User: The target is a bacterial PadR family transcriptional regulator: MIDEVLKPATREILLAFWKVHILHHAAEGPIHGQWVTEELRRHGYEISPGTLYPLLNRLERQGWLRRLKGERGGPKARKSYRLTARGLKVLDHVRLQVRELYEEVACESKRR

The starting minibinder is: SEEEDDEDENDDEEDEEELRRLLRIALEHMFEGIDYYRENGSDPDELERLERMLRYFERIVFS

This is the structural model for those sequences.
Amino acid sequence: MIDEVLKPATREILLAFWKVHILHHAAEGPIHGQWVTEELRRHGYEISPGTLYPLLNRLERQGWLRRLKGERGGPKARKSYRLTARGLKVLDHVRLQVRELYEEVACESKRR
Amino acid sequence: SEEEDDEDENDDEEDEEELRRLLRIALEHMFEGIDYYRENGSDPDELERLERMLRYFERIVFS
Repeated sequence: MIDEVLKPATREILLAFWKVHILHHAAEGPIHGQWVTEELRRHGYEISPGTLYPLLNRLERQGWLRRLKGERGGPKARKSYRLTARGLKVLDHVRLQVRELYEEVACESKRR
Repeated sequence: SEEEDDEDENDDEEDEEELRRLLRIALEHMFEGIDYYRENGSDPDELERLERMLRYFERIVFS
């Protein structure tokens, strides 16, 4: 079972994947929680609102996202975010490092 | 001593390194997990889902 193999670090691993995916899409334009949930689900990632909204708040507090001030809020008001310049630099640095590792691991996996 | 460094800039560097470290671990575990499921033939639907997740991530990394 994949859960048995990844169980010790499953939450941290998933959160890292979510962060990169969120930053990536925020680089293309404003994003909001419902859109992020649907986009991730289309690609096999399932994230609950109880996980997603705290994660978005965390990325905003870190200065990697900035909340767009559209309305005072309302009960289910859409909270949109954009990527900051700092978040873009983080995304670029992380992608370069992970790309090198990915190519190394993929090359080993391709061997017979 | 009252000479303070800009700890804020150091905090940013630490956050970025932590994210990179977790992503590196995630990729290594994900590849190992996929190889394990392929060799042991546990749950083909879960394996396919995991492969879709990895392909999506790889598009982001290499885009």

Model: All structures and outcomes here are computed predictions, with no experimental confirmation.

User: What does the binder gain or lose in the first round, L19→F + L27→R + D35→E?

Model: It ranks worse, so the starting design remains the incumbent. Neither version docks convincingly, leaving no reliable contacts to explain these helix 1 replacements.

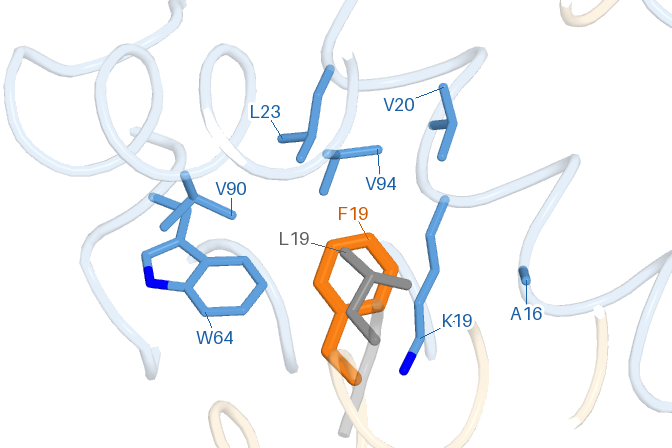
L19→F is shown near target A16, W64 and V94, with the old side chain gray, the new one orange and target residues blue. Dashes in these pictures mark polar contacts in a single prediction; some don't hold up in repeat predictions, and the text doesn't count them.

User: How about R24→F?

Model: It ranks about level with the incumbent and is dropped. The new ring on helix 1 rests against target L101, but that hydrophobic contact brings no evident advantage.

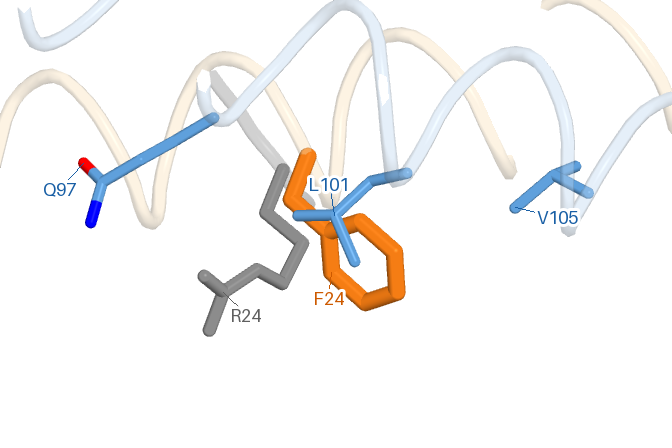
R24→F is shown with target Q97, L101 and V105.

User: And R49→Q + M53→H + F57→Q, in helix 2?

Model: That scores below the incumbent and is discarded. Two hydrophobic side chains become more polar, but without a dependable placement for either design, the cause is unclear.

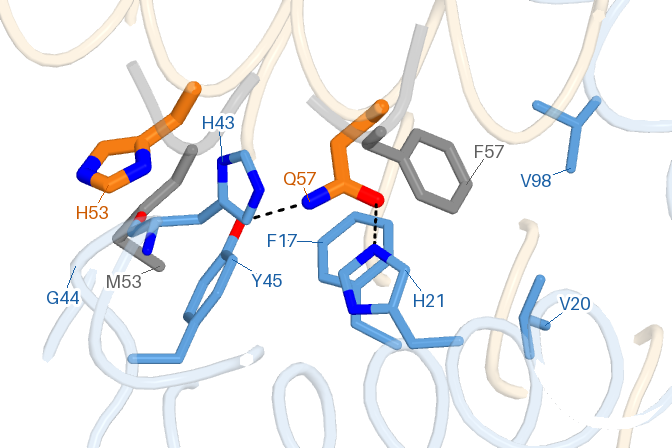
M53→H + F57→Q appear beside target F17, V20, H21 and Y45.

User: What happens with D12→Q + V61→A?

Model: The pair is predicted to bind better and becomes the incumbent. The binder now has a defined placement. Its Q12, in helix 1, hydrogen-bonds to target W64 and lies against R86. Its A61, in helix 2, nestles against target V98 and R99, with a backbone hydrogen bond to R99. The smaller alanine may let the helix approach closely, though either replacement could be responsible.

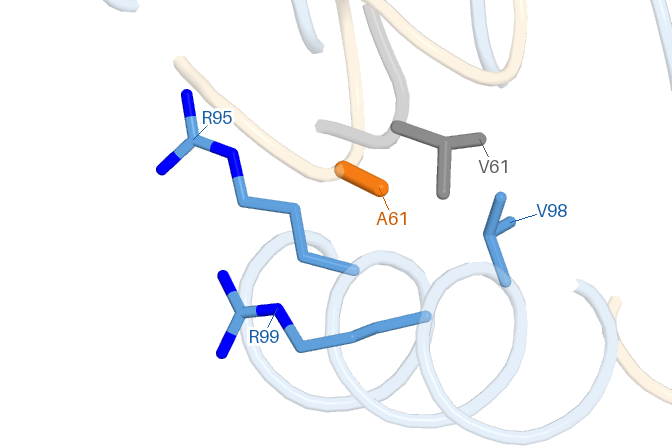
V61→A is shown with target R95, V98 and R99.

User: What about E16→I + L27→W?

Model: This ranks worse and is set aside. In the incumbent, binder E16 touches target V90 and hydrogen-bonds to H93, while binder L27 fits against target V98 and L101. The variant no longer docks reliably. Isoleucine cannot make that side-chain hydrogen bond, and tryptophan may be too bulky, but the effects cannot be separated.

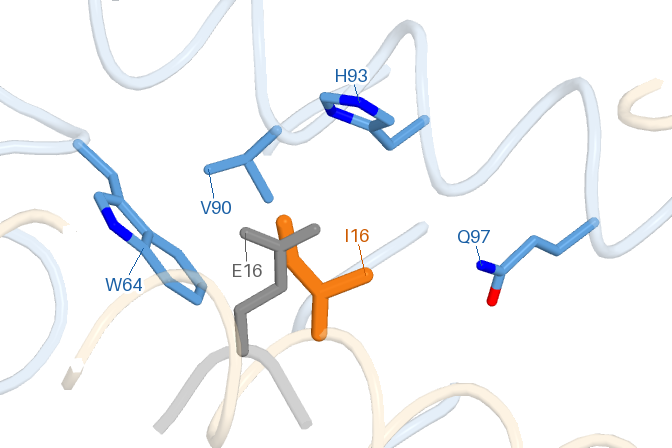
E16→I appears among target W64, V90, H93 and Q97.

User: How does L23→I fare?

Model: It scores above the incumbent and is kept. This helix 1 side chain retains target V20 and trades V94 for A16. Elsewhere, binder E28 picks up target L101, and binder F62 picks up target Y102. Leucine and isoleucine are similarly hydrophobic, so the gain probably reflects shape, with branching nearer the backbone suiting this patch.

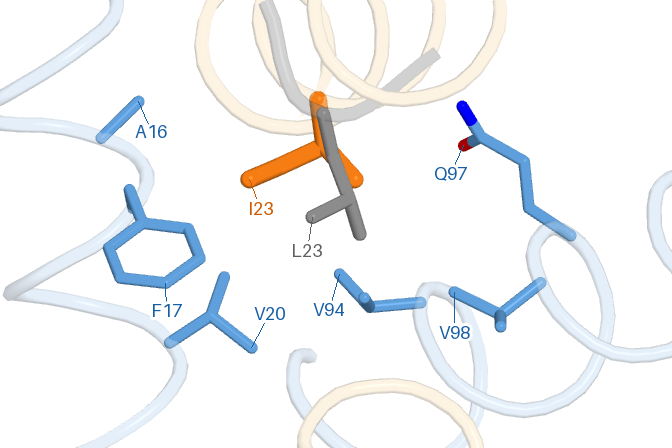
L23→I is shown with target A16, F17, V20 and V94.

User: What comes of Q12→E + L22→S + S63→Q?

Model: The ranking is essentially unchanged, and the incumbent stays. Binder E12 makes a salt bridge with target R86 in place of a hydrogen bond. Binder S22 only grazes target A16, whereas leucine lies against E12 and A16, and the binder's terminal residue 63 remains peripheral. Other contacts come and go, perhaps cancelling out.

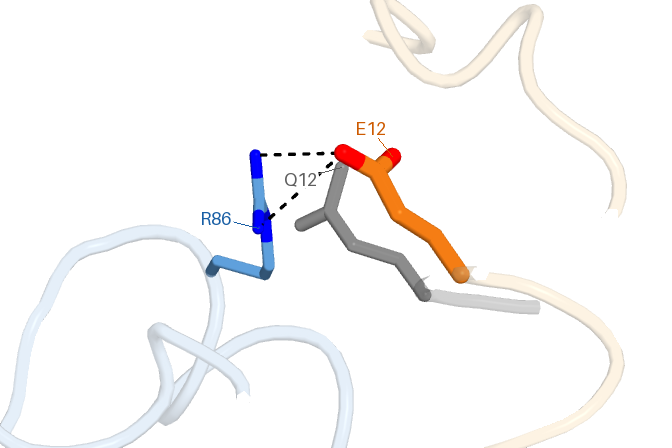
Q12→E appears beside target R86.

User: And D15→E + A26→G + Y56→F?

Model: This design is predicted to bind far better and takes over. Binder D15 simply rests on target W64, while the longer E15 also reaches target R58 for a salt bridge and Q62 for a hydrogen bond. Binder residue 26 makes only glancing contact either way. In helix 2, the ring at 56 loses its hydroxyl and shifts from target H21, H43 and Y45 to V20, H21 and H24. Binder Y37 also gains contacts with target E4 and V5. The added polar bonds and reseated ring are plausible causes, but neither is tested alone.

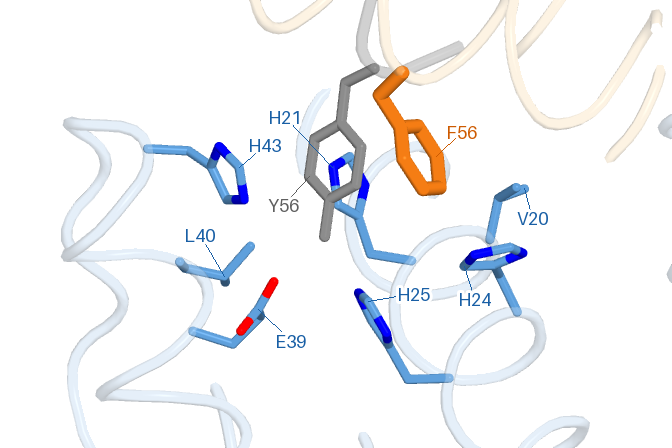
Y56→F is shown with target V20, H21, H24 and H43.

User: What does F62→M do?

Model: It scores on a par with the incumbent and is not adopted. Binder F62, at the end of helix 2, lies against target R99, Y102 and E103, whereas methionine finds no lasting partner. Those ring contacts therefore seem dispensable.

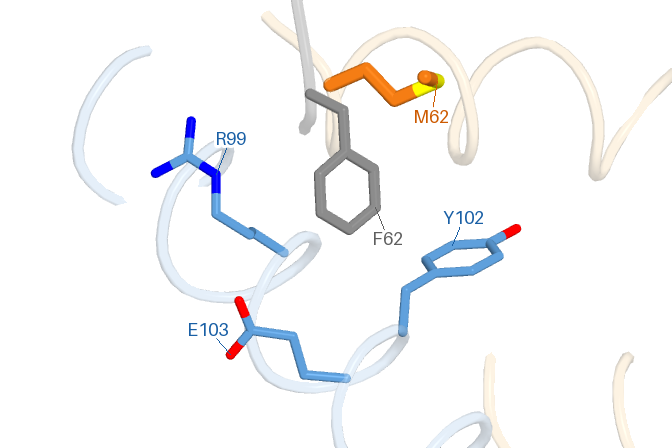
F62→M appears with target R99, Y102 and E103.

User: How about Q12→E + L22→M?

Model: These rank about the same, so neither is retained. Binder E12 forms a salt bridge with target R86 but gives up hydrogen bonds to W64 and the Q62 backbone, possibly an even trade. Binder M22 adds target I13 to leucine's contacts without apparent benefit.

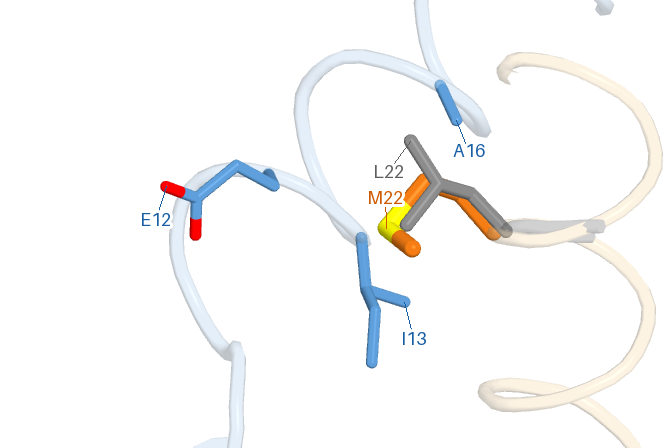
L22→M is shown with target E12, I13 and A16.

User: What is the outcome for M53→Q?

Model: It ranks better and is carried forward. Methionine at this helix 2 position lies against target F17, W18, H21 and Y45. Glutamine keeps Y45 and hydrogen-bonds to the target's G44 backbone. Meanwhile, binder L27 gains target F17 and binder F56 gains target H43, although some contacts near the target's N-terminus disappear. An amide probably suits the backbone groups available in this target loop.

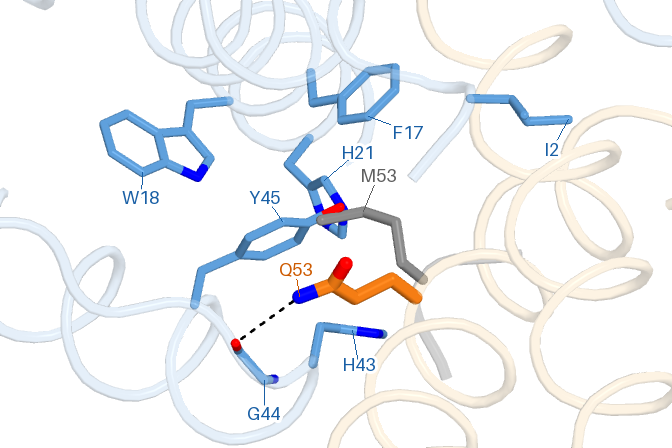
M53→Q appears among target F17, W18, H21, G44 and Y45.

User: And L22→A?

Model: Predicted binding is much the same, and the incumbent stands. Alanine only brushes target E12, I13 and A16, and binder E28 and F31 lose touch with target L101. Leucine's bulk at 22 apparently contributes little.

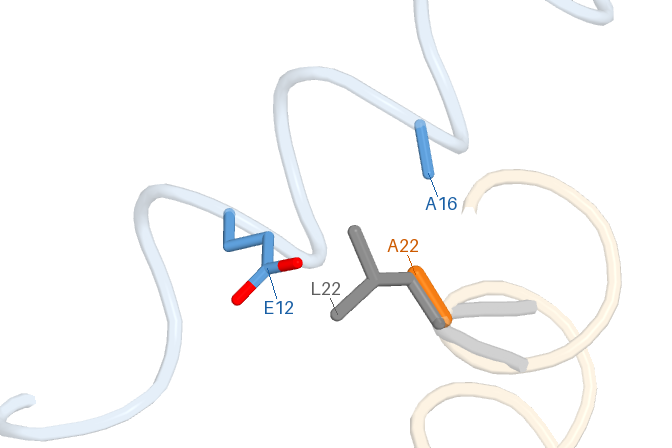
L22→A is shown beside target E12 and A16.

User: What follows from E18→R?

Model: It scores level with the incumbent and is left out. Binder E18, in helix 1, has no consistent partner, while arginine makes a salt bridge with target E12. Exposure to water may limit that pair's value.

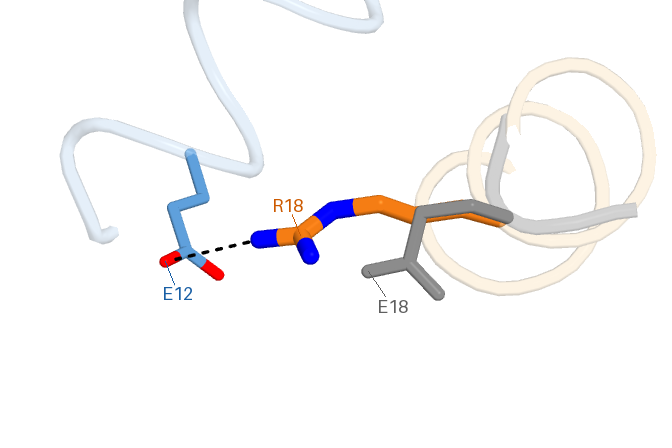
E18→R appears beside target E12.

User: How does A61→I compare?

Model: It is predicted to bind worse, so alanine stays. Isoleucine keeps target V98 and R99 and adds Y102, but binder F62 loses that same tyrosine and binder L27 loses target F17. The larger, branched side chain may nudge the binder out of position.

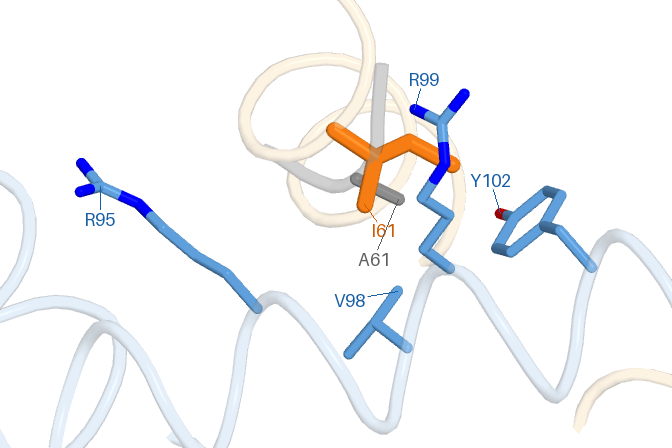
A61→I is shown with target R95, V98, R99 and Y102.

User: What about L22→N + E28→R + E32→D?

Model: Together these helix 1 replacements score above the incumbent, and all are kept. Binder residue 22 moves from target E12 and A16 to I13. Binder R28 preserves the contact with target L101 and adds a salt bridge to E108, while binder D32, previously a glutamate with no stable partner, skims target V5. Binder I25 also gains target I13, and binder I60 gains a backbone hydrogen bond to target R95. The charge reversal is a reasonable explanation, though this round does not isolate it.

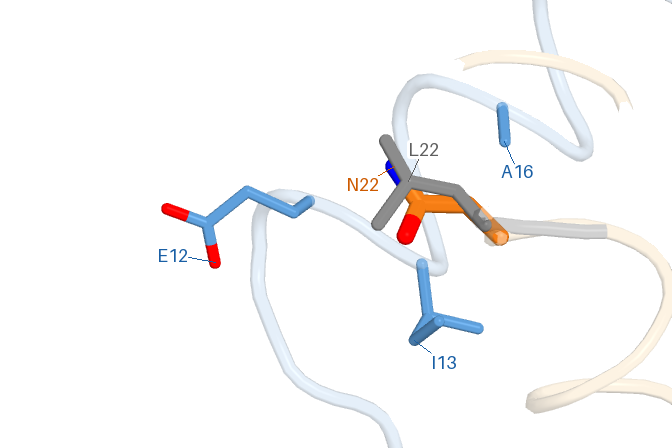
L22→N appears with target E12, I13 and A16.

User: And G33→L?

Model: It ranks alongside the incumbent, so glycine remains. Leucine turns a faint contact between helix 1 and target V5 into fuller packing, which seems to matter little.

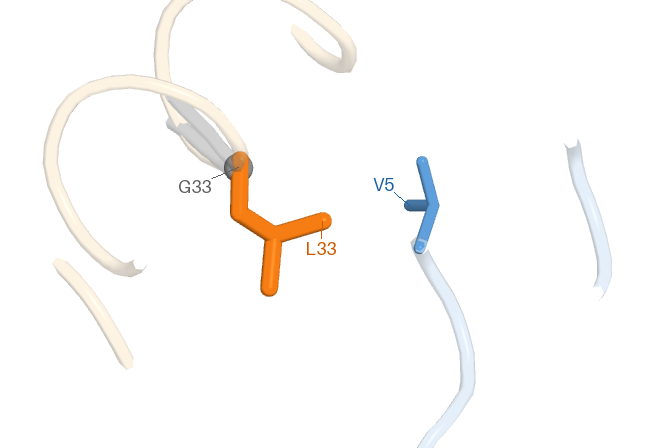
G33→L is shown beside target V5.

User: Which design is best overall, and what does this target want?

Model: The incumbent from the L22→N + E28→R + E32→D round ranks far better than the start and has a confidently predicted interface: SEEEDDEDENDQEEEEEELRRNIRIGLRHMFDGIDYYRENGSDPDELERLERQLRFFERIAFS

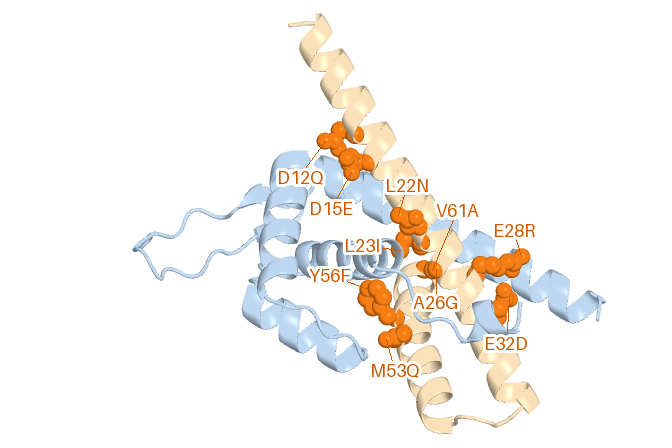
The whole complex shows the target in pale blue and the binder in pale orange, with side chains changed from the start as orange spheres.

The predictions favor a hydrophobic center, with binder I23, L27, F56 and F57 covering target F17, V20, V98 and their neighbors. Isoleucine is preferred over leucine at binder position 23, and a small alanine suits position 61 against target V98 and R99.

Around that center, they favor polar side chains that reach specific partners. Binder Q53 meets the target backbone at G44, binder Q12 and E15 engage the target's R58, Q62 and W64 patch, binder E16 bonds to target H93, and binder R28 pairs with target E108. Single replacements support the choices at 23, 53 and 61, while the rest depend on grouped replacements and modelled contacts.

The predictions argue against branched bulk at binder position 61 and, less certainly, against losing glutamate at 16 or placing arginine or tryptophan at 27. Extra packing at 22 or 33, or a salt bridge from 18, offers little predicted gain.